The starting design was a 126-residue nanobody modelled against a mostly helical surface of bacterial excinuclease ABC subunit A. All structures and binding effects described here were computed, and none was measured.

Target sequence: MIRSFRCRDTQALFSGKPVRRFGSIARVAFRKLSLRKLAILDAAAGLNDLQIPPGNRLEPLRGDRHGQHSIRINDQFRLCFHWTEAGPEDVEIVDYH

Starting design: QVQLVESGGGSVQAGGSLRLSCAASGNTDNVNIMGWFRQAPGKEREGVAALITIIDKPYYADSVKGRFTVSLDNAKNTVYLQMNSLKPEDTALYYCAARLALGRDGLLEPEVYNYWGQGTQVTVSA

In silico complex, binder last:
């Protein structure tokens, strides 16, 4: 299960709180995709579980995010996190376009 | 606001089956988890099953694993509890509950659920 968040909007979304970034009709699909990927991340028993479905496009990150992984939300956004034995930490929705 | 209406309760002999329904209405897009709870007379309310709706992932109390199945019909905004191999110990008032917060922590704990139905009675005779 998810152990911590790096950004307040991602934490608020996971906690069922209203978040302005996700509240508009134009953002309903992004909100649902983000919630679905957060639920998949929270439920994962190991890093390899995130390879399924293949649309997750699980990948290790480089540069400033070395030691992190990501899974895809859509063409523009990914979930970034550190994978630990206790579960995913520093979870954040990140713009990757 | 979310409204929850349970149905499908009744009387059945031990070994029988019942299917409970929970129709959800109102602002249901914000509901991430649906739970089933039960309360026998003189006992505290206890968690029976929960469903993380957006990934269709169920969780069960040990006492009902293998006998009960929770499922969702998204088109009807309705959660079901299929109860098989019923025992007299399953006799209780069954509640549907809805939770806004996502995550697996406290899935069977009534205190973390935001909205509650009125309940439907299940009676299992020996």
């Amino acid at each position: 299960m998810i152990r911590s968040f790096r950004c307040r909007d991602t934490q608020a979304l996971f906690s069922g709180k209203p978040v302005r970034r996700f509240g508009s009709i134009a953002r309903v699909a992004f909100r649902k995709l983000s919630l679905r990927k957060l639920a998949i991340l929270d439920a994962a028993a190991g890093l390899n579980d995130l390879q399924i479905p293949p649309g997750n496009r699980l990948e290790p990150l480089r540069g400033d995010r070395h030691g992190q992984h990501s899974i895809r939300i859509n063409d523009q956004f990914r979930l970034c996190f550190h994978w630990t034995e206790a579960g995913p930490e520093d979870v954040e929705i990140v713009d990757y376009h | 606001q979310v409204q929850l209406v349970e149905s499908g309760g009744g009387s059945v002999q031990a070994g029988g089956s019942l299917r409970l329904s929970c129709a959800a209405s109102g602002n249901t897009d914000n509901v991430n988890i649906m739970g089933w709870f039960r309360q026998a007379p003189g006992k505290e309310r206890e968690g029976v099953a929960a469903l993380i709706t957006i990934i269709d992932k169920p969780y069960y109390a040990d006492s009902v694993k293998g006998r009960f199945t929770v499922s969702l019909d998204n088109a009807k905004n309705t959660v079901y509890l299929q109860m098989n191999s019923l025992k007299p110990e399953d006799t209780a008032l069954y509640y549907c509950a809805a939770r806004l917060a996502l995550g697996r922590d406290g899935l069977l704990e009534p205190e973390v659920y935001n909205y509650w139905g009125q309940g439907t009675q299940v009676t299992v005779s020996a």

Residues are numbered sequentially along each chain, not by an antibody scheme, and belong to the binder unless marked as the target's. In CDR1, N30 hydrogen-bonded to target R31. In CDR2, I54 lay against target K32, L35 and R36, I55 against target A39, and K57 against target A43. In CDR3, A101 met target S15, while L102 nestled among target F14, L35, L38 and A39 and shared a backbone hydrogen bond with that phenylalanine. R104 hydrogen-bonded to target D42 and, like D105, rested on target M1.

## Step 1: N30I+I55H

Predicted affinity fell sharply with N30I+I55H. No reliable complex emerged, so the new contacts were unknown. Isoleucine cannot reproduce the side-chain hydrogen bond to target R31, and a polar histidine ring may suit target A39 poorly. The starting design remained the current lead.

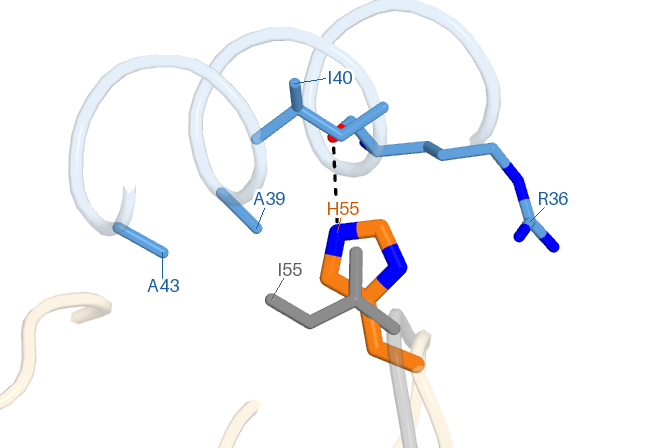
I55H is shown beside target R36, A39, I40 and A43, with the old side chain gray, the new one orange and target residues blue. Here and below, any dashes link polar atoms that lie close in one sampled model; the discussion ignores those that don't recur across predictions.

## Step 2: L102M+V112T

L102M+V112T scored above the starting design and became the current lead. Methionine, flexible and hydrophobic, kept the backbone bond to target F14 and the packing against target F14, L35 and A39, but not L38. Position 112 made no lasting contact before or after, so these contacts did not explain the gain.

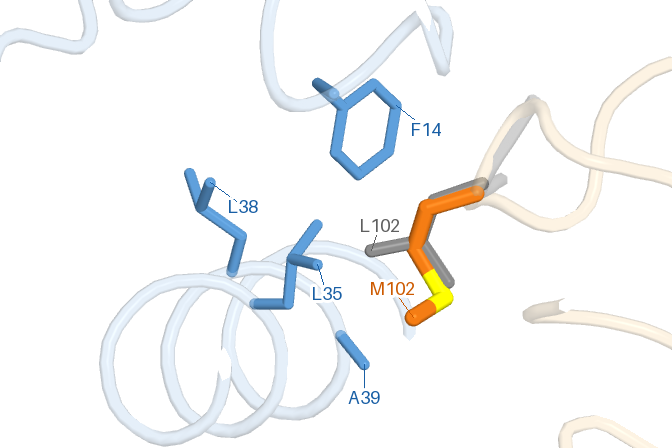
L102M is shown among target F14, L35, L38 and A39.

## Step 3: N32Q+D56N

N32Q+D56N left predicted affinity about level and was not kept. The longer amide at position 32 grazed target R31 as well as L35. Position 56 lost its charge but engaged the target in neither form, consistent with a peripheral role.

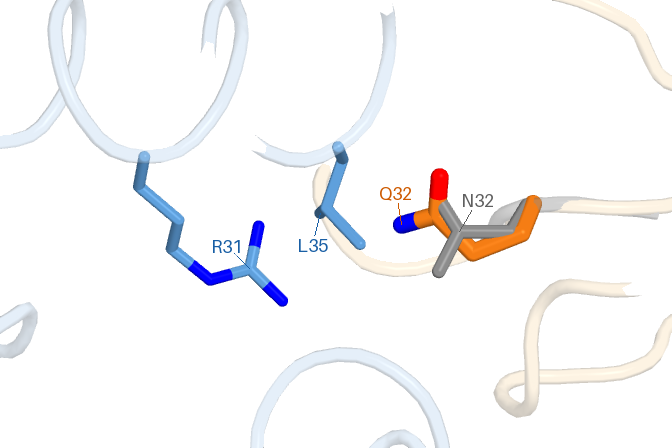
N32Q is shown near target R31 and L35.

## Step 4: N32I+I55A

N32I+I55A was predicted to destabilize the complex greatly and was discarded. The binder could not be placed with confidence. N32 had only brushed target L35, whereas I55 had pressed on target A39, so the loss of bulk at position 55 was a plausible but unproven cause.

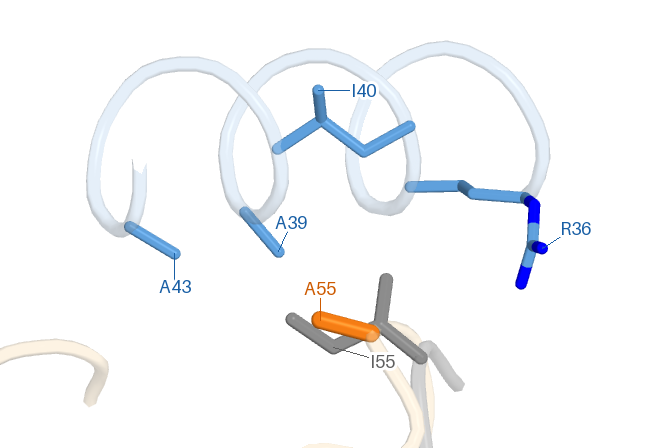
I55A is shown with target R36, A39, I40 and A43.

## Step 5: N30A+G103V

With N30A+G103V, the design scored far below the current lead. Alanine gave up the hydrogen bond to target R31. Valine leaned on target F14, which glycine had only skimmed, while R104 traded its backbone bond to target D42 for packing. A new salt bridge between D29 and target K32 apparently did not compensate.

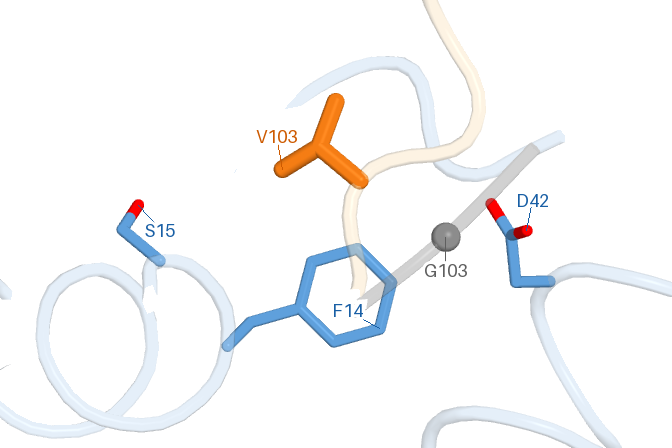
G103V is shown beside target F14, S15 and D42.

## Step 6: M102L+D105E

M102L+D105E scored about the same as the current lead, which stayed in place. Leucine regained target L38 and preserved the other contacts at position 102, while the longer glutamate largely withdrew from target M1. The two effects may each have been small, or may have cancelled.

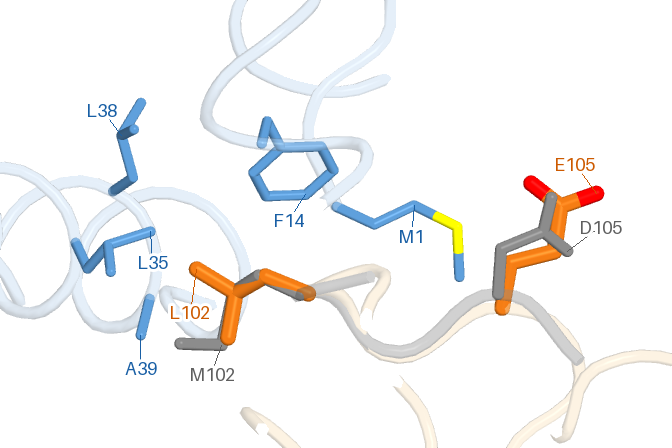
M102L+D105E is shown with target M1, F14, L35, L38 and A39.

## Step 7: I54V+R104S

I54V+R104S lowered predicted affinity and was dropped. In the current lead, I54 contacted target R36 through packing and a backbone hydrogen bond, and valine retained both. R104 had by now acquired a salt bridge with target D42. Serine still hydrogen-bonded to that aspartate but lost the bridge and the bond to its backbone. Serine may have been too short, although a cost from valine was not excluded.

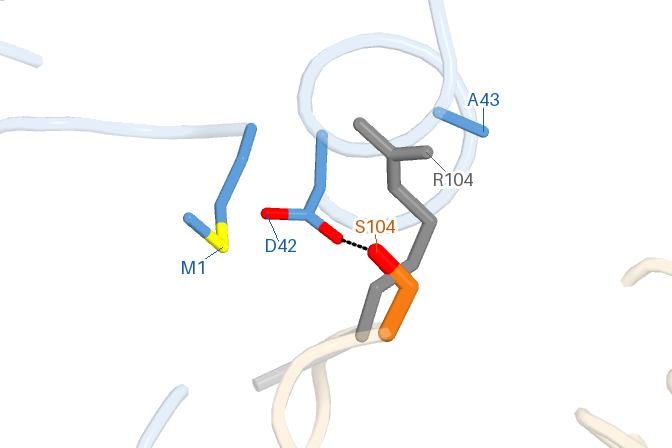
R104S is shown near target M1, D42 and A43.

## Step 8: L100I+R104K

Predicted affinity held steady with L100I+R104K, and neither substitution was adopted. Isoleucine lightly touched target S15 in addition to G16. Lysine formed no salt bridge, but kept its own backbone bonded to target D42 and lay against target M1. This suggested that the bridge was dispensable.

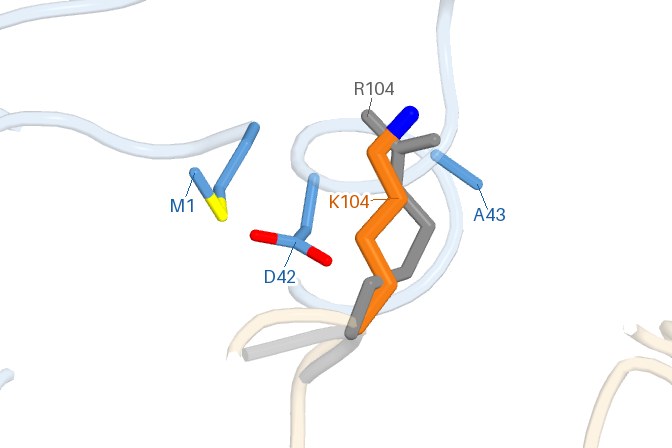
R104K is shown beside target M1, D42 and A43.

## Step 9: M102L+R104I

M102L+R104I was predicted to leave the complex about as stable, so the current lead stood. Leucine again reached target L38. Like lysine, I104 contacted target M1 and maintained the backbone bond to target D42. Position 104 thus seemed not to need a charge, and the nonpolar bulk that serine lacks may have mattered more.

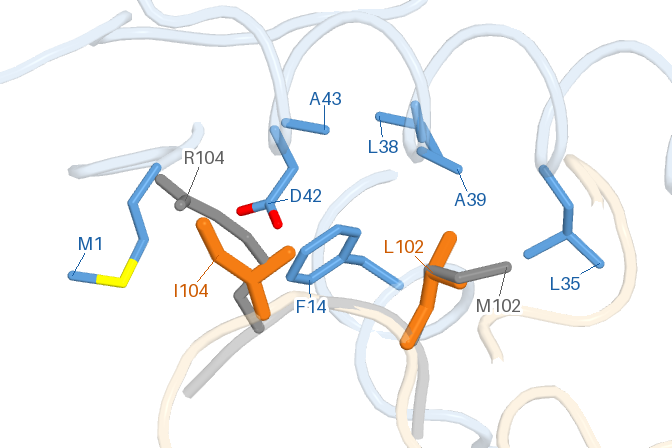
M102L+R104I is shown with target M1, F14, L35, L38, A39, D42 and A43.

## Step 10: N32Q+I54T

Predicted affinity rose with N32Q+I54T, and both substitutions were carried forward. Q32 again grazed target R31 and L35. Threonine stayed against target R36, though without the backbone hydrogen bond. The neutral result in step 3, which included N32Q, pointed tentatively to T54, whose small polar side chain may suit the charged neighborhood. The contacts themselves showed no clear gain.

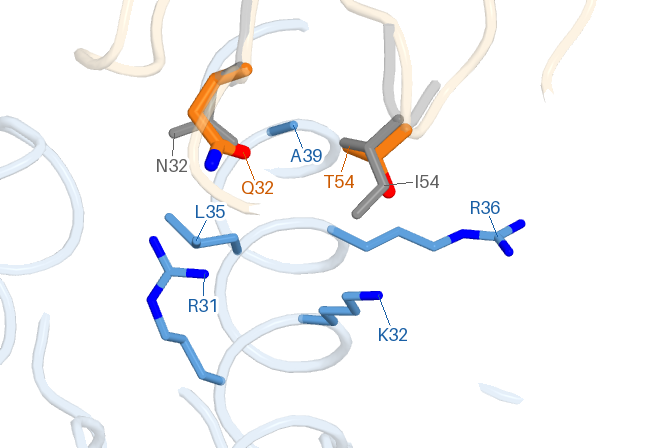
N32Q+I54T is shown with target R31, K32, L35, R36 and A39.

## Step 11: M102W+D105V

M102W+D105V scored far below the current lead and was set aside. No dependable binding geometry was found. Tryptophan may have been too large for the space methionine filled among target F14, L35 and A39, but replacing the aspartate next to target M1 could also have contributed.

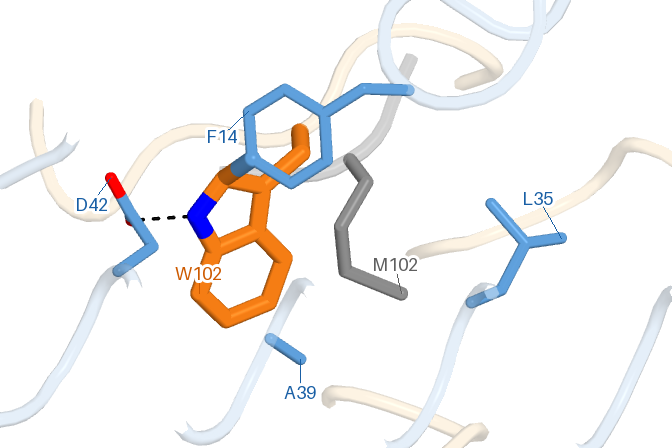
M102W is shown among target F14, L35, A39 and D42.

## Step 12: T53I+L107I

T53I+L107I was predicted to stabilize the complex and became the current lead. Neither position contacted the target consistently, before or after, and R104 lost its hydrogen bond to the backbone of target D42. The contacts therefore offered no explanation, though an indirect effect on loop shape was possible.

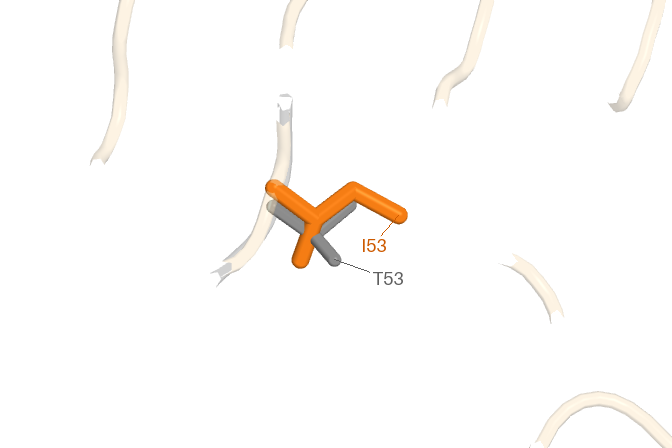
T53I is shown with no target residue close enough to be drawn.

## Step 13: L100W+G103V

A steep fall in predicted affinity followed L100W+G103V, which was rejected. Tryptophan, like leucine, scarcely reached target G16. Valine gained a backbone bond with target F14 and contact with target F14 and S15, while D29 formed a salt bridge with target K32 and K57 met target A43. However, D105 left target M1 and, as in step 5, R104 lost its backbone bond to target D42. A side chain at position 103 may have displaced its loop neighbors.

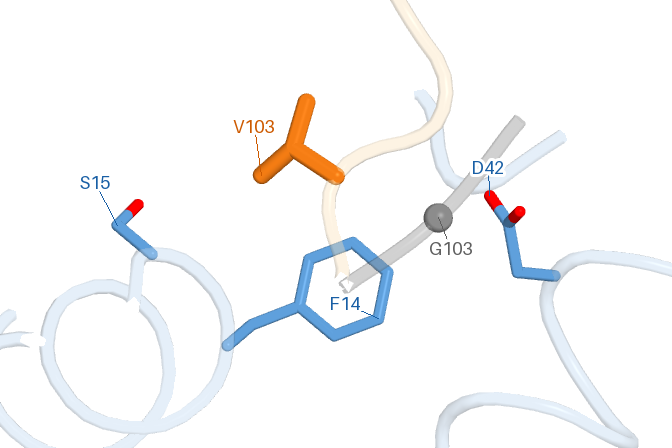
G103V is shown with target F14, S15 and D42.

## Step 14: I55T+L100F

I55T+L100F scored far lower and was not retained. I55 had covered target A39 and I40 in the current lead, whereas threonine only brushed these and target R36. Position 100 stayed at the fringe near target G16, making lost hydrophobic packing at position 55 the likelier explanation.

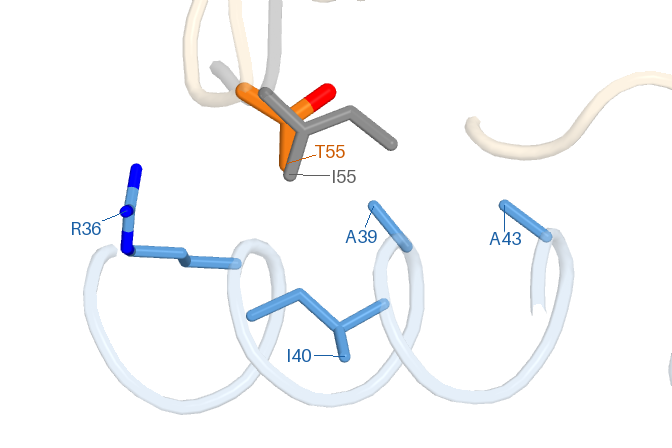
I55T is shown near target R36, A39, I40 and A43.

## Step 15: T54W+A101R

T54W+A101R was predicted to destabilize the complex strongly, leaving the current lead unchanged. Tryptophan contacted target K32 as well as R36, and arginine met target S15 as alanine had. No lost contact accounted for the decline, although either large side chain may have fitted awkwardly.

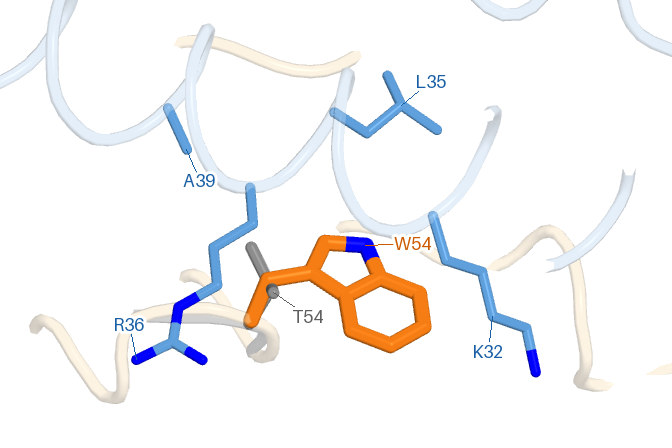
T54W is shown beside target K32, L35, R36 and A39.

## Step 16: G103W+R104M

Predicted affinity fell heavily with G103W+R104M, and the pair was discarded. The modelled complex was too uncertain to assign contacts. Since position 104 had tolerated a nonpolar residue, the more probable cause was tryptophan crowding the site that glycine occupied near target F14 and D42.

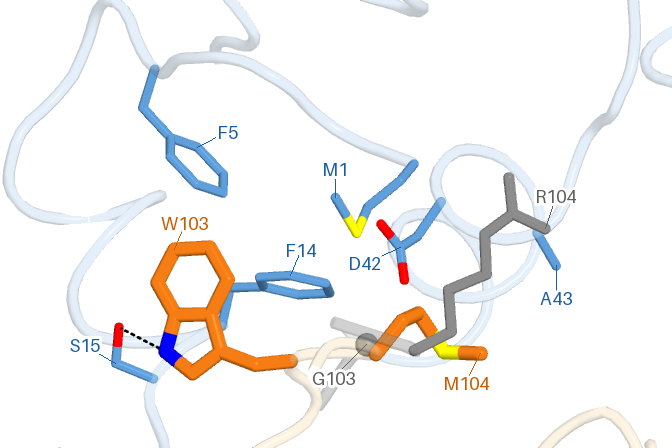
G103W+R104M is shown with target M1, F5, F14, S15, D42 and A43.

## Step 17: T54K+G103T

T54K+G103T scored far below the current lead and was not adopted. Its placement on the target was unresolved. Lysine would bring a positive charge next to target R36, and threonine would add a branched side chain near target F14 and D42. Either could have been responsible.

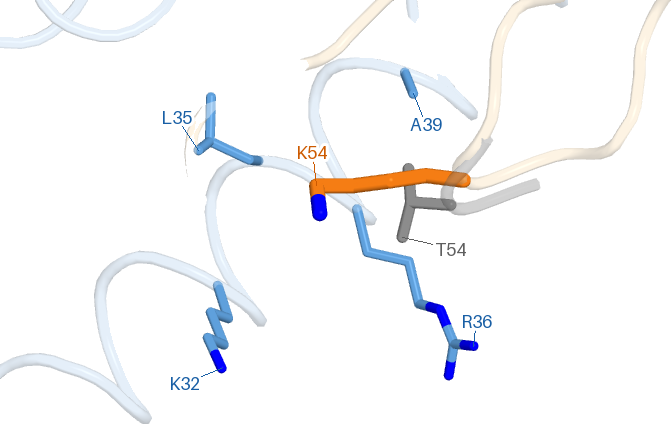
T54K is shown near target K32, L35, R36 and A39.

## The final design and the target's preferences

The best design came from step 12 and carried N32Q+T53I+I54T+L102M+L107I+V112T. It scored far above the starting design, and its interface was predicted with confidence.

Final design: QVQLVESGGGSVQAGGSLRLSCAASGNTDNVQIMGWFRQAPGKEREGVAALIITIDKPYYADSVKGRFTVSLDNAKNTVYLQMNSLKPEDTALYYCAARLAMGRDGILEPETYNYWGQGTQVTVSA

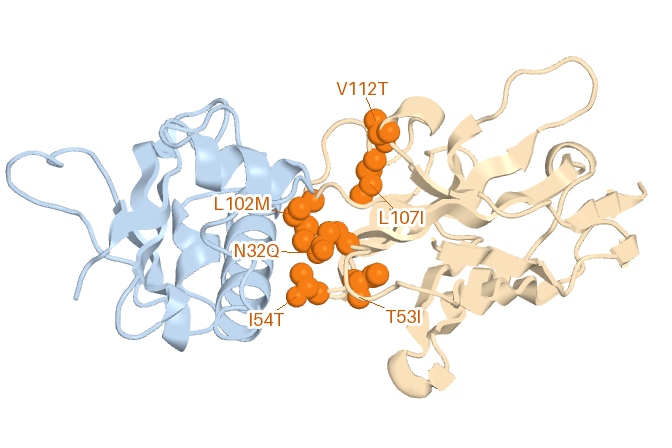
The whole final complex is shown with the target pale blue, the binder pale orange and the side chains that differ from the start as orange spheres.

Because substitutions came in pairs, preferences at single positions remained inferences. In CDR3, the predictions favored methionine or leucine at position 102, set against target F14, L35 and A39 and backbone-bonded to that phenylalanine. They also favored glycine at 103, followed by arginine, lysine or isoleucine at 104 with its backbone bonded to target D42. A101 and D105 flanked this core, meeting target S15 and M1 respectively.

In the other loops, the predictions favored N30 as a hydrogen-bond partner for target R31, a modest side chain such as threonine at 54 beside target R36, and hydrophobic isoleucine at 55 over target A39 and I40. They argued against replacing G103, putting smaller or polar residues at 55, shortening 104 to serine, and placing tryptophan or lysine at 54, arginine at 101 or tryptophan at 102.